The target is a (2Fe-2S) ferredoxin domain-containing protein from Bdellovibrionales. Its site combines a largely hydrophobic strand surface with flanking loops and several basic side chains.

Target sequence: MKTYNTPWSTGSIFICSKCGGSFDNPEMAEKLKTELRIHLKDQDGNKKIRVMVSGCLNVCIDNEQAVVYQPVSGVTETFTIGSNLEENIQEMKGILGKKLESV

The starting design, a 90-residue minibinder: MSEKDVKENVMMIGKDMLEAFAEAENGDASEESEDKVDPEEFGQAVSQMIMNVFKGLGMSEETLKNAEKILKEVEKNPKEFKDEVKKEMS

Predicted structure:
């Protein structure tokens, strides 16, 4: 069991900062972080899920934005979302909602 | 993943985690609040977070060895690590 103390209770999201270069939106990760943190605060989830931007995690795929979810306890999840900011925001809001409901 | 790439992740994630610890303990992420964060608790949390993520992603033995090298220093000298994070990101 991998345990350590963090200020969040459910898990963390890492958005790769390097993926945006492949689809002409190098600031995708920072824009997602900003919008998702606003959303989480509105949902009282900002102390449950921490959204962060990371460097390279060796998970990039051309024309897709790589995202990693690390639960406080449990299996690391890797997935990709598209290259459109507005669509990505909506998709991530849904993903975060599901993570918040399971706790 | 090279030592350089590992260090970049450690610094970027460490910065965000320091802000999170400061906000949780003192209500804001100011430099003054970051100074109050327990460096041993902070360094341990960053080290375990990164190793858990890298192992969970199935990173190569070489990458994990590079991470262990860097993260052992984080655990060994947590105050120096905290100071480095504050200095490079402020």
């Amino acid at each position: 069991m991998k345990t350590y103390n963090t200020p969040w209770s459910t898990g963390s999201i890492f958005i790769c900062s390097k993926c945006g270069g492949s689809f002409d939106n190098p600031e995708m990760a920072e824009k997602l972080k900003t919008e998702l943190r606003i959303h989480l605060k509105d949902q009282d989830g900002n102390k449950k899920i921490r959204v962060m931007v990371s460097g390279c995690l060796n998970v990039c795929i051309d024309n897709e934005q790589a995202v990693v979810y690390q639960p406080v306890s449990g299996v690391t999840e890797t997935f990709t979302i598209g290259s459109n900011l507005e669509e990505n925001i909506q998709e991530m809001k849904g993903i975060l909602g599901k993570k918040l409901e399971s706790v | 993943m090279s030592e350089k790439d590992v260090k970049e992740n450690v610094m970027m994630i460490g910065k965000d985690m320091l802000e999170a610890f400061a906000e949780a303990e003192n209500g804001d992420a100011s430099e003054e609040s970051e100074d109050k964060v327990d460096p041993e608790e902070f360094g341990q949390a960053v080290s375990q977070m990164i190793m858990n993520v890298f192992k969970g992603l199935g990173m190569s033995e070489e990458t994990l060895k590079n991470a262990e090298k860097i993260l052992k220093e984080v655990e060994k000298n947590p105050k120096e690590f905290k100071d480095e994070v504050k200095k490079e990101m402020s």

Binder helices 1 and 3 cover the target's Y4, W8, F14 and M52, while acidic residues on helix 1 pair with its K18, R37 and R50. All structures and outcomes here are a model's predictions, not laboratory measurements. Each mutant is compared with the parent, the best design so far.

F21->Y, in helix 1, is predicted to be tolerated. The ring stays against target T6 and P7 and adds a hydrogen bond to the backbone of target N5. That bond brings no evident benefit, and the parent keeps F21.

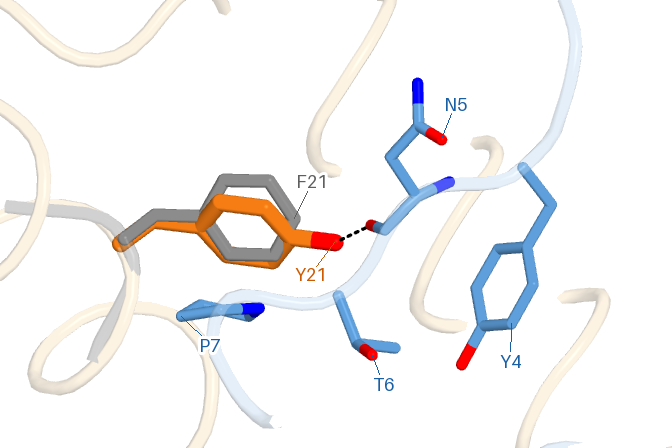
F21->Y, with the old side chain in gray, the new one in orange and target Y4, N5, T6 and P7 in blue. Each close-up shows one of several predicted models, with close polar atoms joined by dashes; some don't hold up in repeat predictions, and the text doesn't count them.

With N9->M, also in helix 1, predicted binding is weaker. Asparagine hydrogen-bonds to the backbone of target G55 and C56, whereas methionine only rests against that loop. The salt bridge from binder E8 to target K18 also disappears. The loop backbone seems to need a polar partner, and N9 stays.

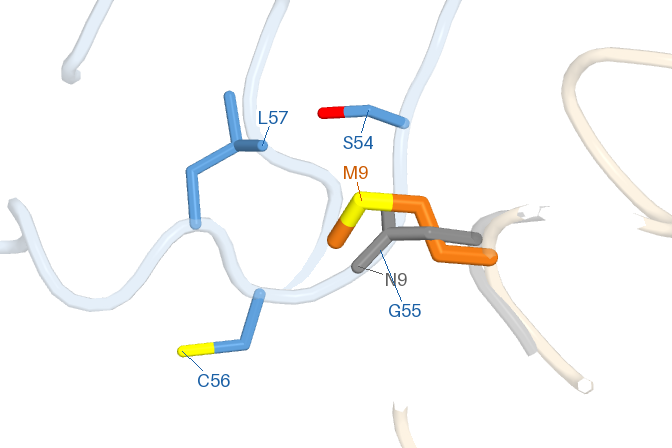
N9->M beside target S54, G55, C56 and L57.

M59->A, in a binder loop, leaves predicted binding about the same. Methionine touches target L57 and alanine has no stable partner, so this contact appears dispensable. The edit is not kept.

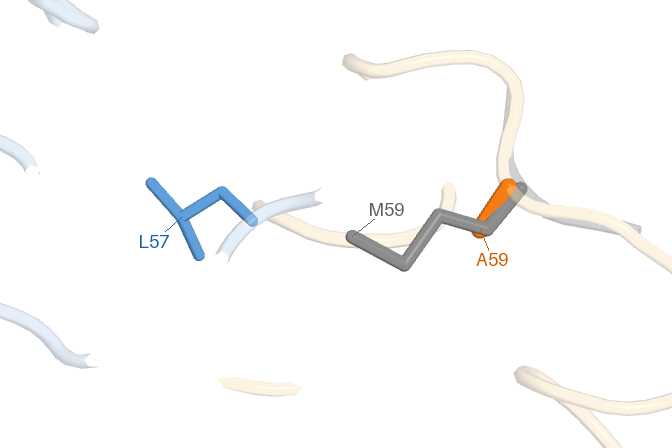
M59->A beside target L57.

Q44->L, in helix 3, is predicted to be advantageous. Glutamine makes no lasting contact, but leucine lies against target Y4, plausibly giving that aromatic ring a nonpolar cover. This mutant becomes the parent.

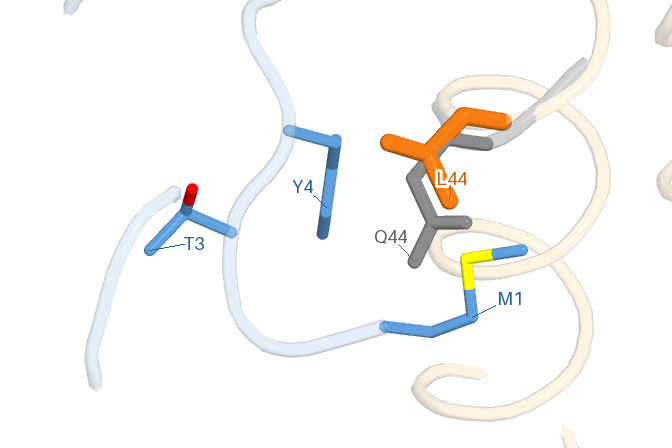
Q44->L with target M1, T3 and Y4.

Together, E34->L in helix 2 and K72->S in helix 4 give stronger predicted binding. Neither position engages the target before or after, and binder A24 loses its contact with target P7. The contacts do not explain the gain, and neither edit can be credited alone. Both are carried forward.

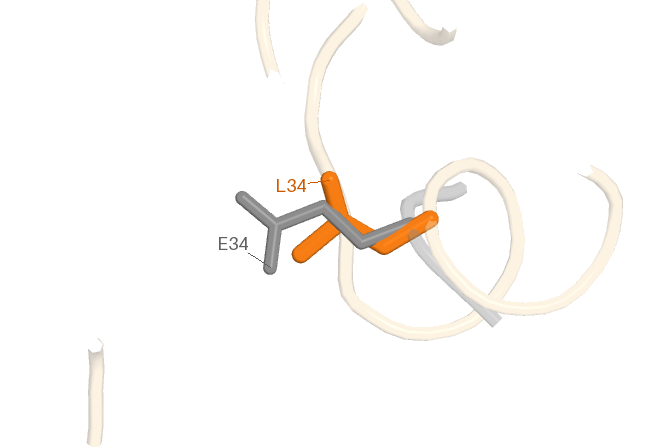
E34->L, with no target residue near enough to draw.

I13->W, in helix 1, is predicted to be tolerated. Tryptophan retains the contact with target F14 and hydrogen-bonds to target S54, while binder V53 loses touch with F14. There appears to be room for a large ring, though gains and losses may cancel. The parent retains I13.

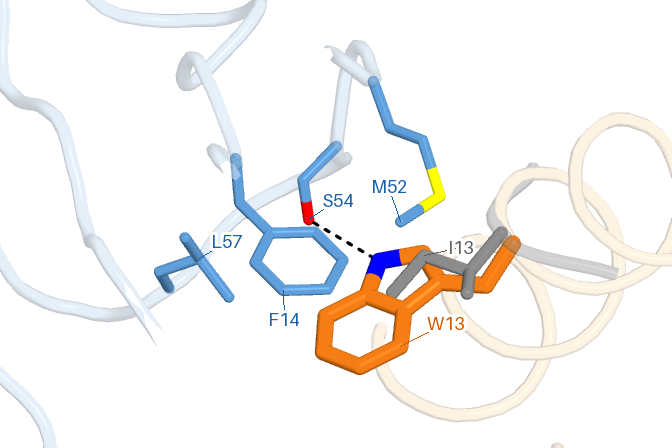
I13->W among target F14, M52, S54 and L57.

Combining Q48->L in helix 3 with M59->A makes little difference to predicted binding. Leucine still meets target K2 and Y4 but gives up glutamine's hydrogen bond to the K2 backbone, and alanine again lets go of target L57. Neither interaction looks essential, and neither edit is adopted.

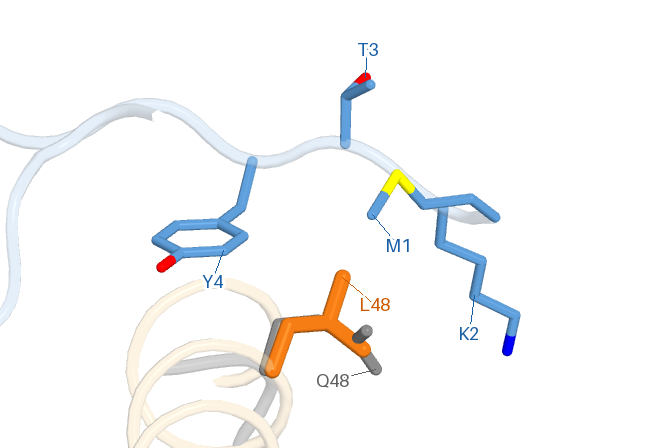
Q48->L near target M1, K2, T3 and Y4.

For M49->F, in helix 3, predicted binding is essentially unchanged. Phenylalanine contacts target Y4, W8 and F14, as methionine does, and also reaches target M52, while binder N52 loses its hydrogen bond to Y4. Extra aromatic bulk seems to offer no net gain, so the parent stands.

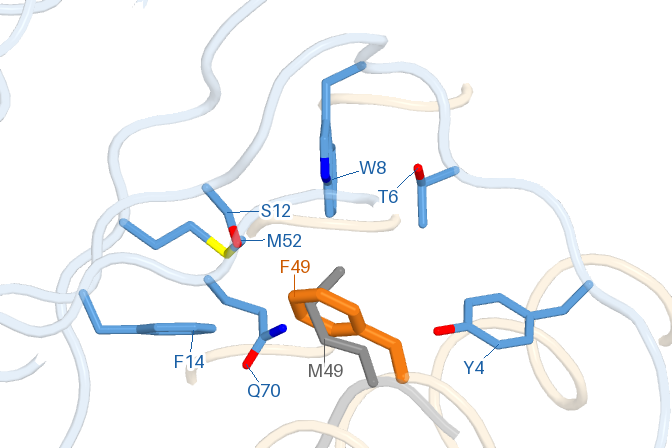
M49->F surrounded by target residues including Y4, W8, F14 and M52.

A45->M, in helix 3, is predicted to be damaging. Alanine only grazes target Y4 and N5. Methionine presses against target Y4 and T6, but binder Q48 and M49 lose Y4, and binder L44 loses target K2. The longer side chain probably crowds out its neighbors, and it is dropped.

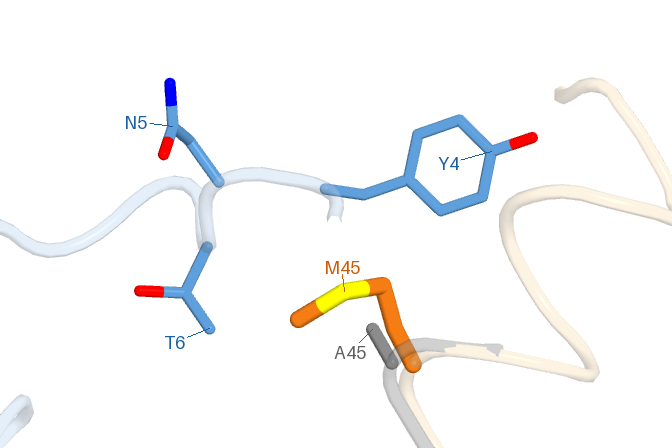
A45->M next to target Y4, N5 and T6.

With E41->L and L57->E, both in helix 3, predicted binding is far weaker. Position 41 gives up only a marginal contact with target N5, while position 57 loses its packing against target V68 and T76. Binder L44 and V53 also separate from target Y4 and Q70, respectively. A charge facing a largely nonpolar patch is a likely cause, although the edits are not tested separately. Both are discarded.

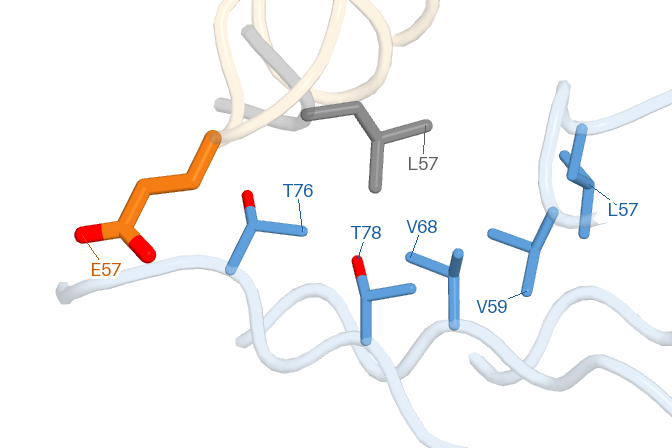
Binder L57->E facing target L57, V59, V68, T76 and T78.

M49->I makes predicted binding stronger. Isoleucine touches the same target aromatics as methionine: Y4, W8 and F14. Elsewhere, binder M17 reaches target M52, binder A24 regains target P7 and binder E41 hydrogen-bonds to target N5, though the bond from binder N52 to Y4 is among the losses. A compact, branched side chain may seat better here than methionine or phenylalanine. This mutant is the new parent.

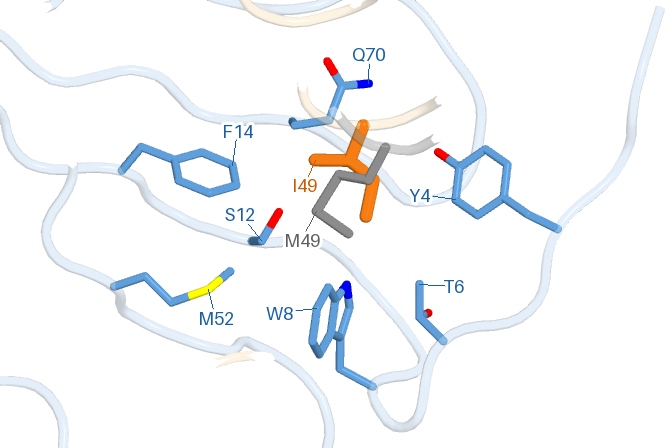
M49->I with nearby target residues including Y4, W8, F14 and M52.

A20->F, in helix 1, is predicted to be severely damaging. Alanine sits against target W8 and R50, and phenylalanine adds target P7. Contacts shift along the helix, with binder M12, I13 and M17 losing target G55, S54 and M52, respectively. The ring probably wedges a close-fitting helix out of position, and A20 is retained.

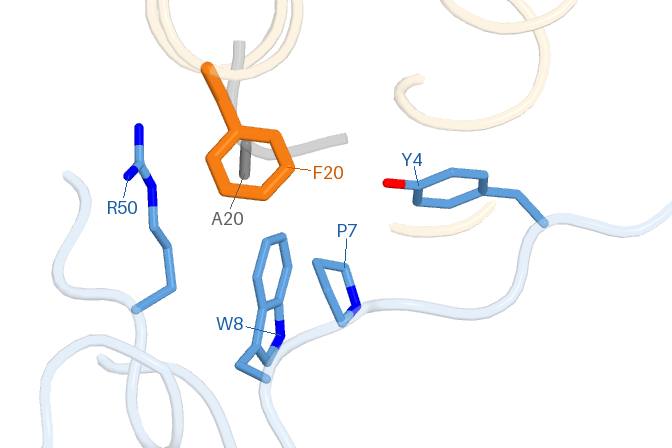
A20->F beside target Y4, P7, W8 and R50.

Predicted binding is weaker with A45->V. Valine touches target Y4 just as alanine does, but binder E41 loses its hold on target N5. Taken with the methionine result, this suggests that position 45 has little room beyond a methyl group. Alanine stays.

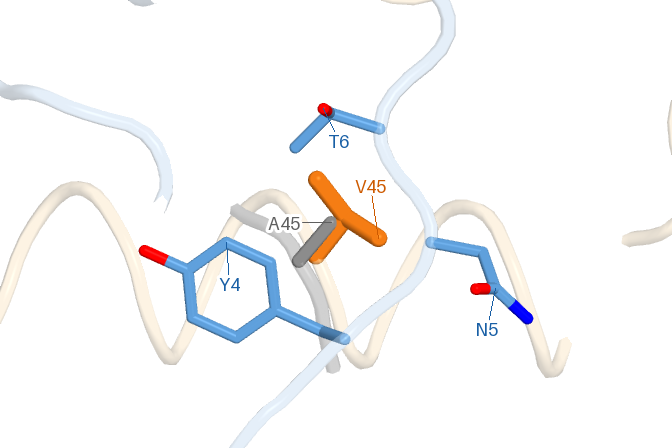
A45->V next to target Y4, N5 and T6.

I13->D gives much weaker predicted binding. Aspartate remains against target F14 but no longer meets target S54, and the salt bridge between binder E8 and target K18 breaks. Since isoleucine and tryptophan both fit, the likely cost is burying a charge beside an aromatic ring. The parent is unchanged.

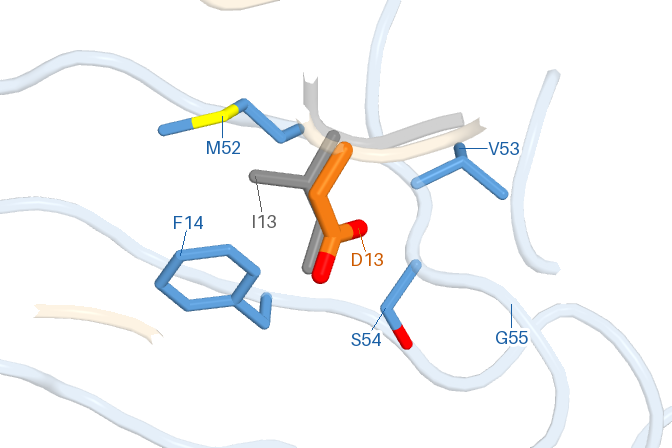
I13->D among target F14, M52, V53, S54 and G55.

The I49->A edit is predicted to be highly damaging. Where isoleucine spans target Y4, W8 and F14, alanine merely brushes Y4, and helix 1 loses contacts too. The short side chain presumably leaves a cavity that isoleucine, methionine and phenylalanine can each fill. I49 is kept.

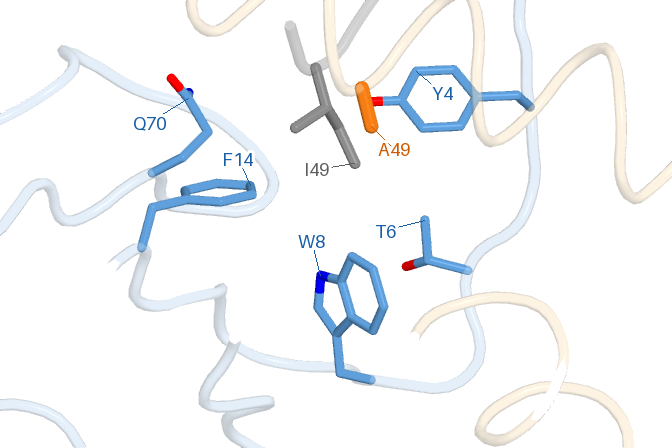
I49->A with target Y4, T6, W8, F14 and Q70.

Binder L57->M is predicted to be tolerated. Methionine preserves the contacts with target L57 and V68, though not T78, consistent with a patch that accepts either nonpolar chain. The bond from binder E41 to target N5 also goes, so its loss alone is unlikely to explain the A45->V result. The parent keeps leucine.

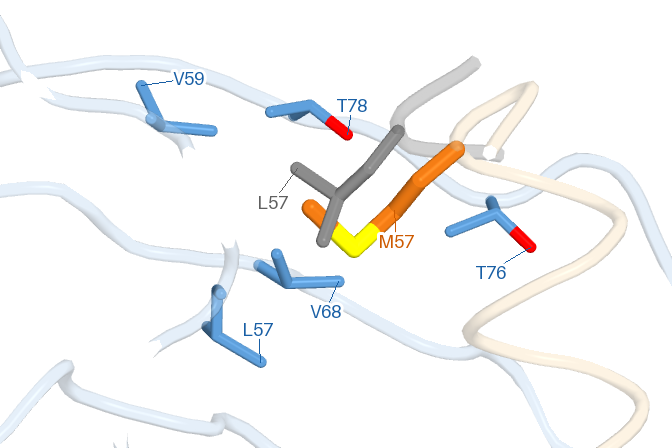
Binder L57->M facing target L57, V59, V68, T76 and T78.

Pairing E41->P with M59->L leaves predicted binding much as it is. Proline forfeits the hydrogen bond to target N5, and position 59 trades target L57 for N58. New contacts elsewhere, such as binder D5 with target C56, may compensate, or both positions may simply be peripheral. Neither edit is carried forward.

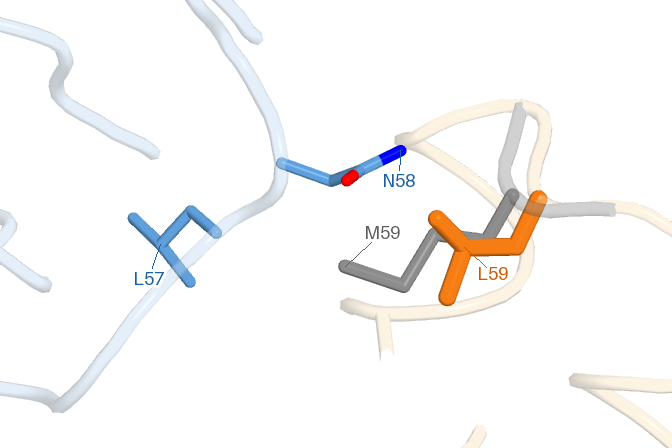
M59->L beside target L57 and N58.

Q48->E is predicted to be tolerated. Glutamate lies against target K2 and Y4 as glutamine does and forms no salt bridge with the lysine, which may be why the charge adds nothing evident. Q48 remains.

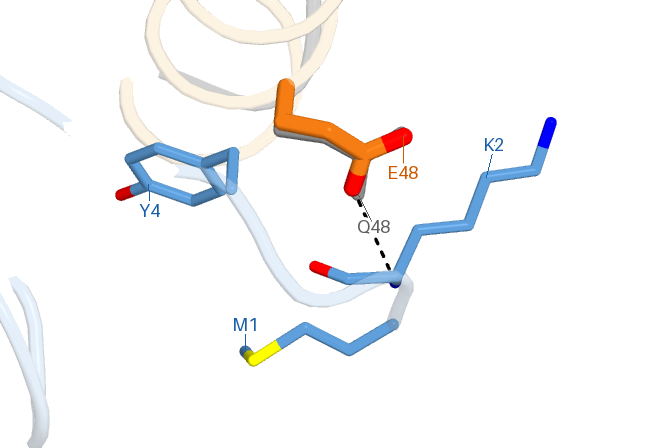
Q48->E near target M1, K2 and Y4.

The best design overall carries E34->L, Q44->L, M49->I and K72->S. Its predicted binding is far stronger than that of the starting design, and its interface is modelled with confidence.

Final sequence: MSEKDVKENVMMIGKDMLEAFAEAENGDASEESLDKVDPEEFGLAVSQIIMNVFKGLGMSEETLKNAEKILSEVEKNPKEFKDEVKKEMS

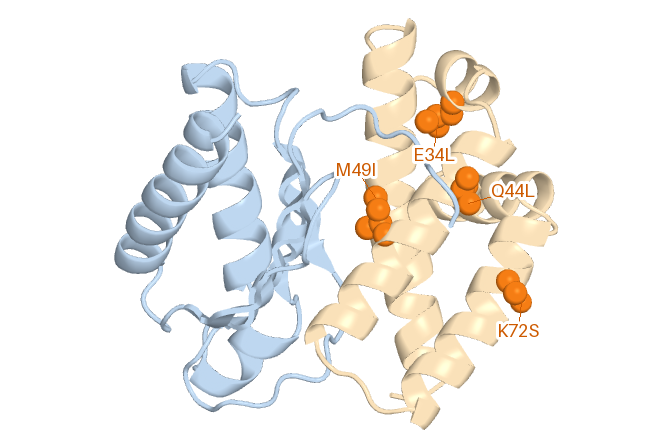
The whole final complex, with the target in pale blue, the binder in pale orange and side chains that differ from the start as orange spheres.

For this target, the predictions favor a closely fitted nonpolar center with polar anchors around it. Binder position 49 needs a substantial hydrophobic side chain against target Y4, W8 and F14, with isoleucine the best of those tried, and leucine at binder position 44 helps beside Y4. Binder position 13 accepts isoleucine or tryptophan, and 57 accepts leucine or methionine. Asparagine at binder position 9 suits the backbone of target G55 and C56. The salt bridges from binder E8, D16 and E23 to target K18, R37 and R50 persist, though no edit tests them directly. Binder L34 and S72 are favored as a pair for reasons the contacts do not show, while positions 21, 48 and 59 look permissive.

The predictions disfavor added bulk at binder A20 or A45, methionine at 9, alanine at 49, and a negative charge at 13 or, less certainly, at 57.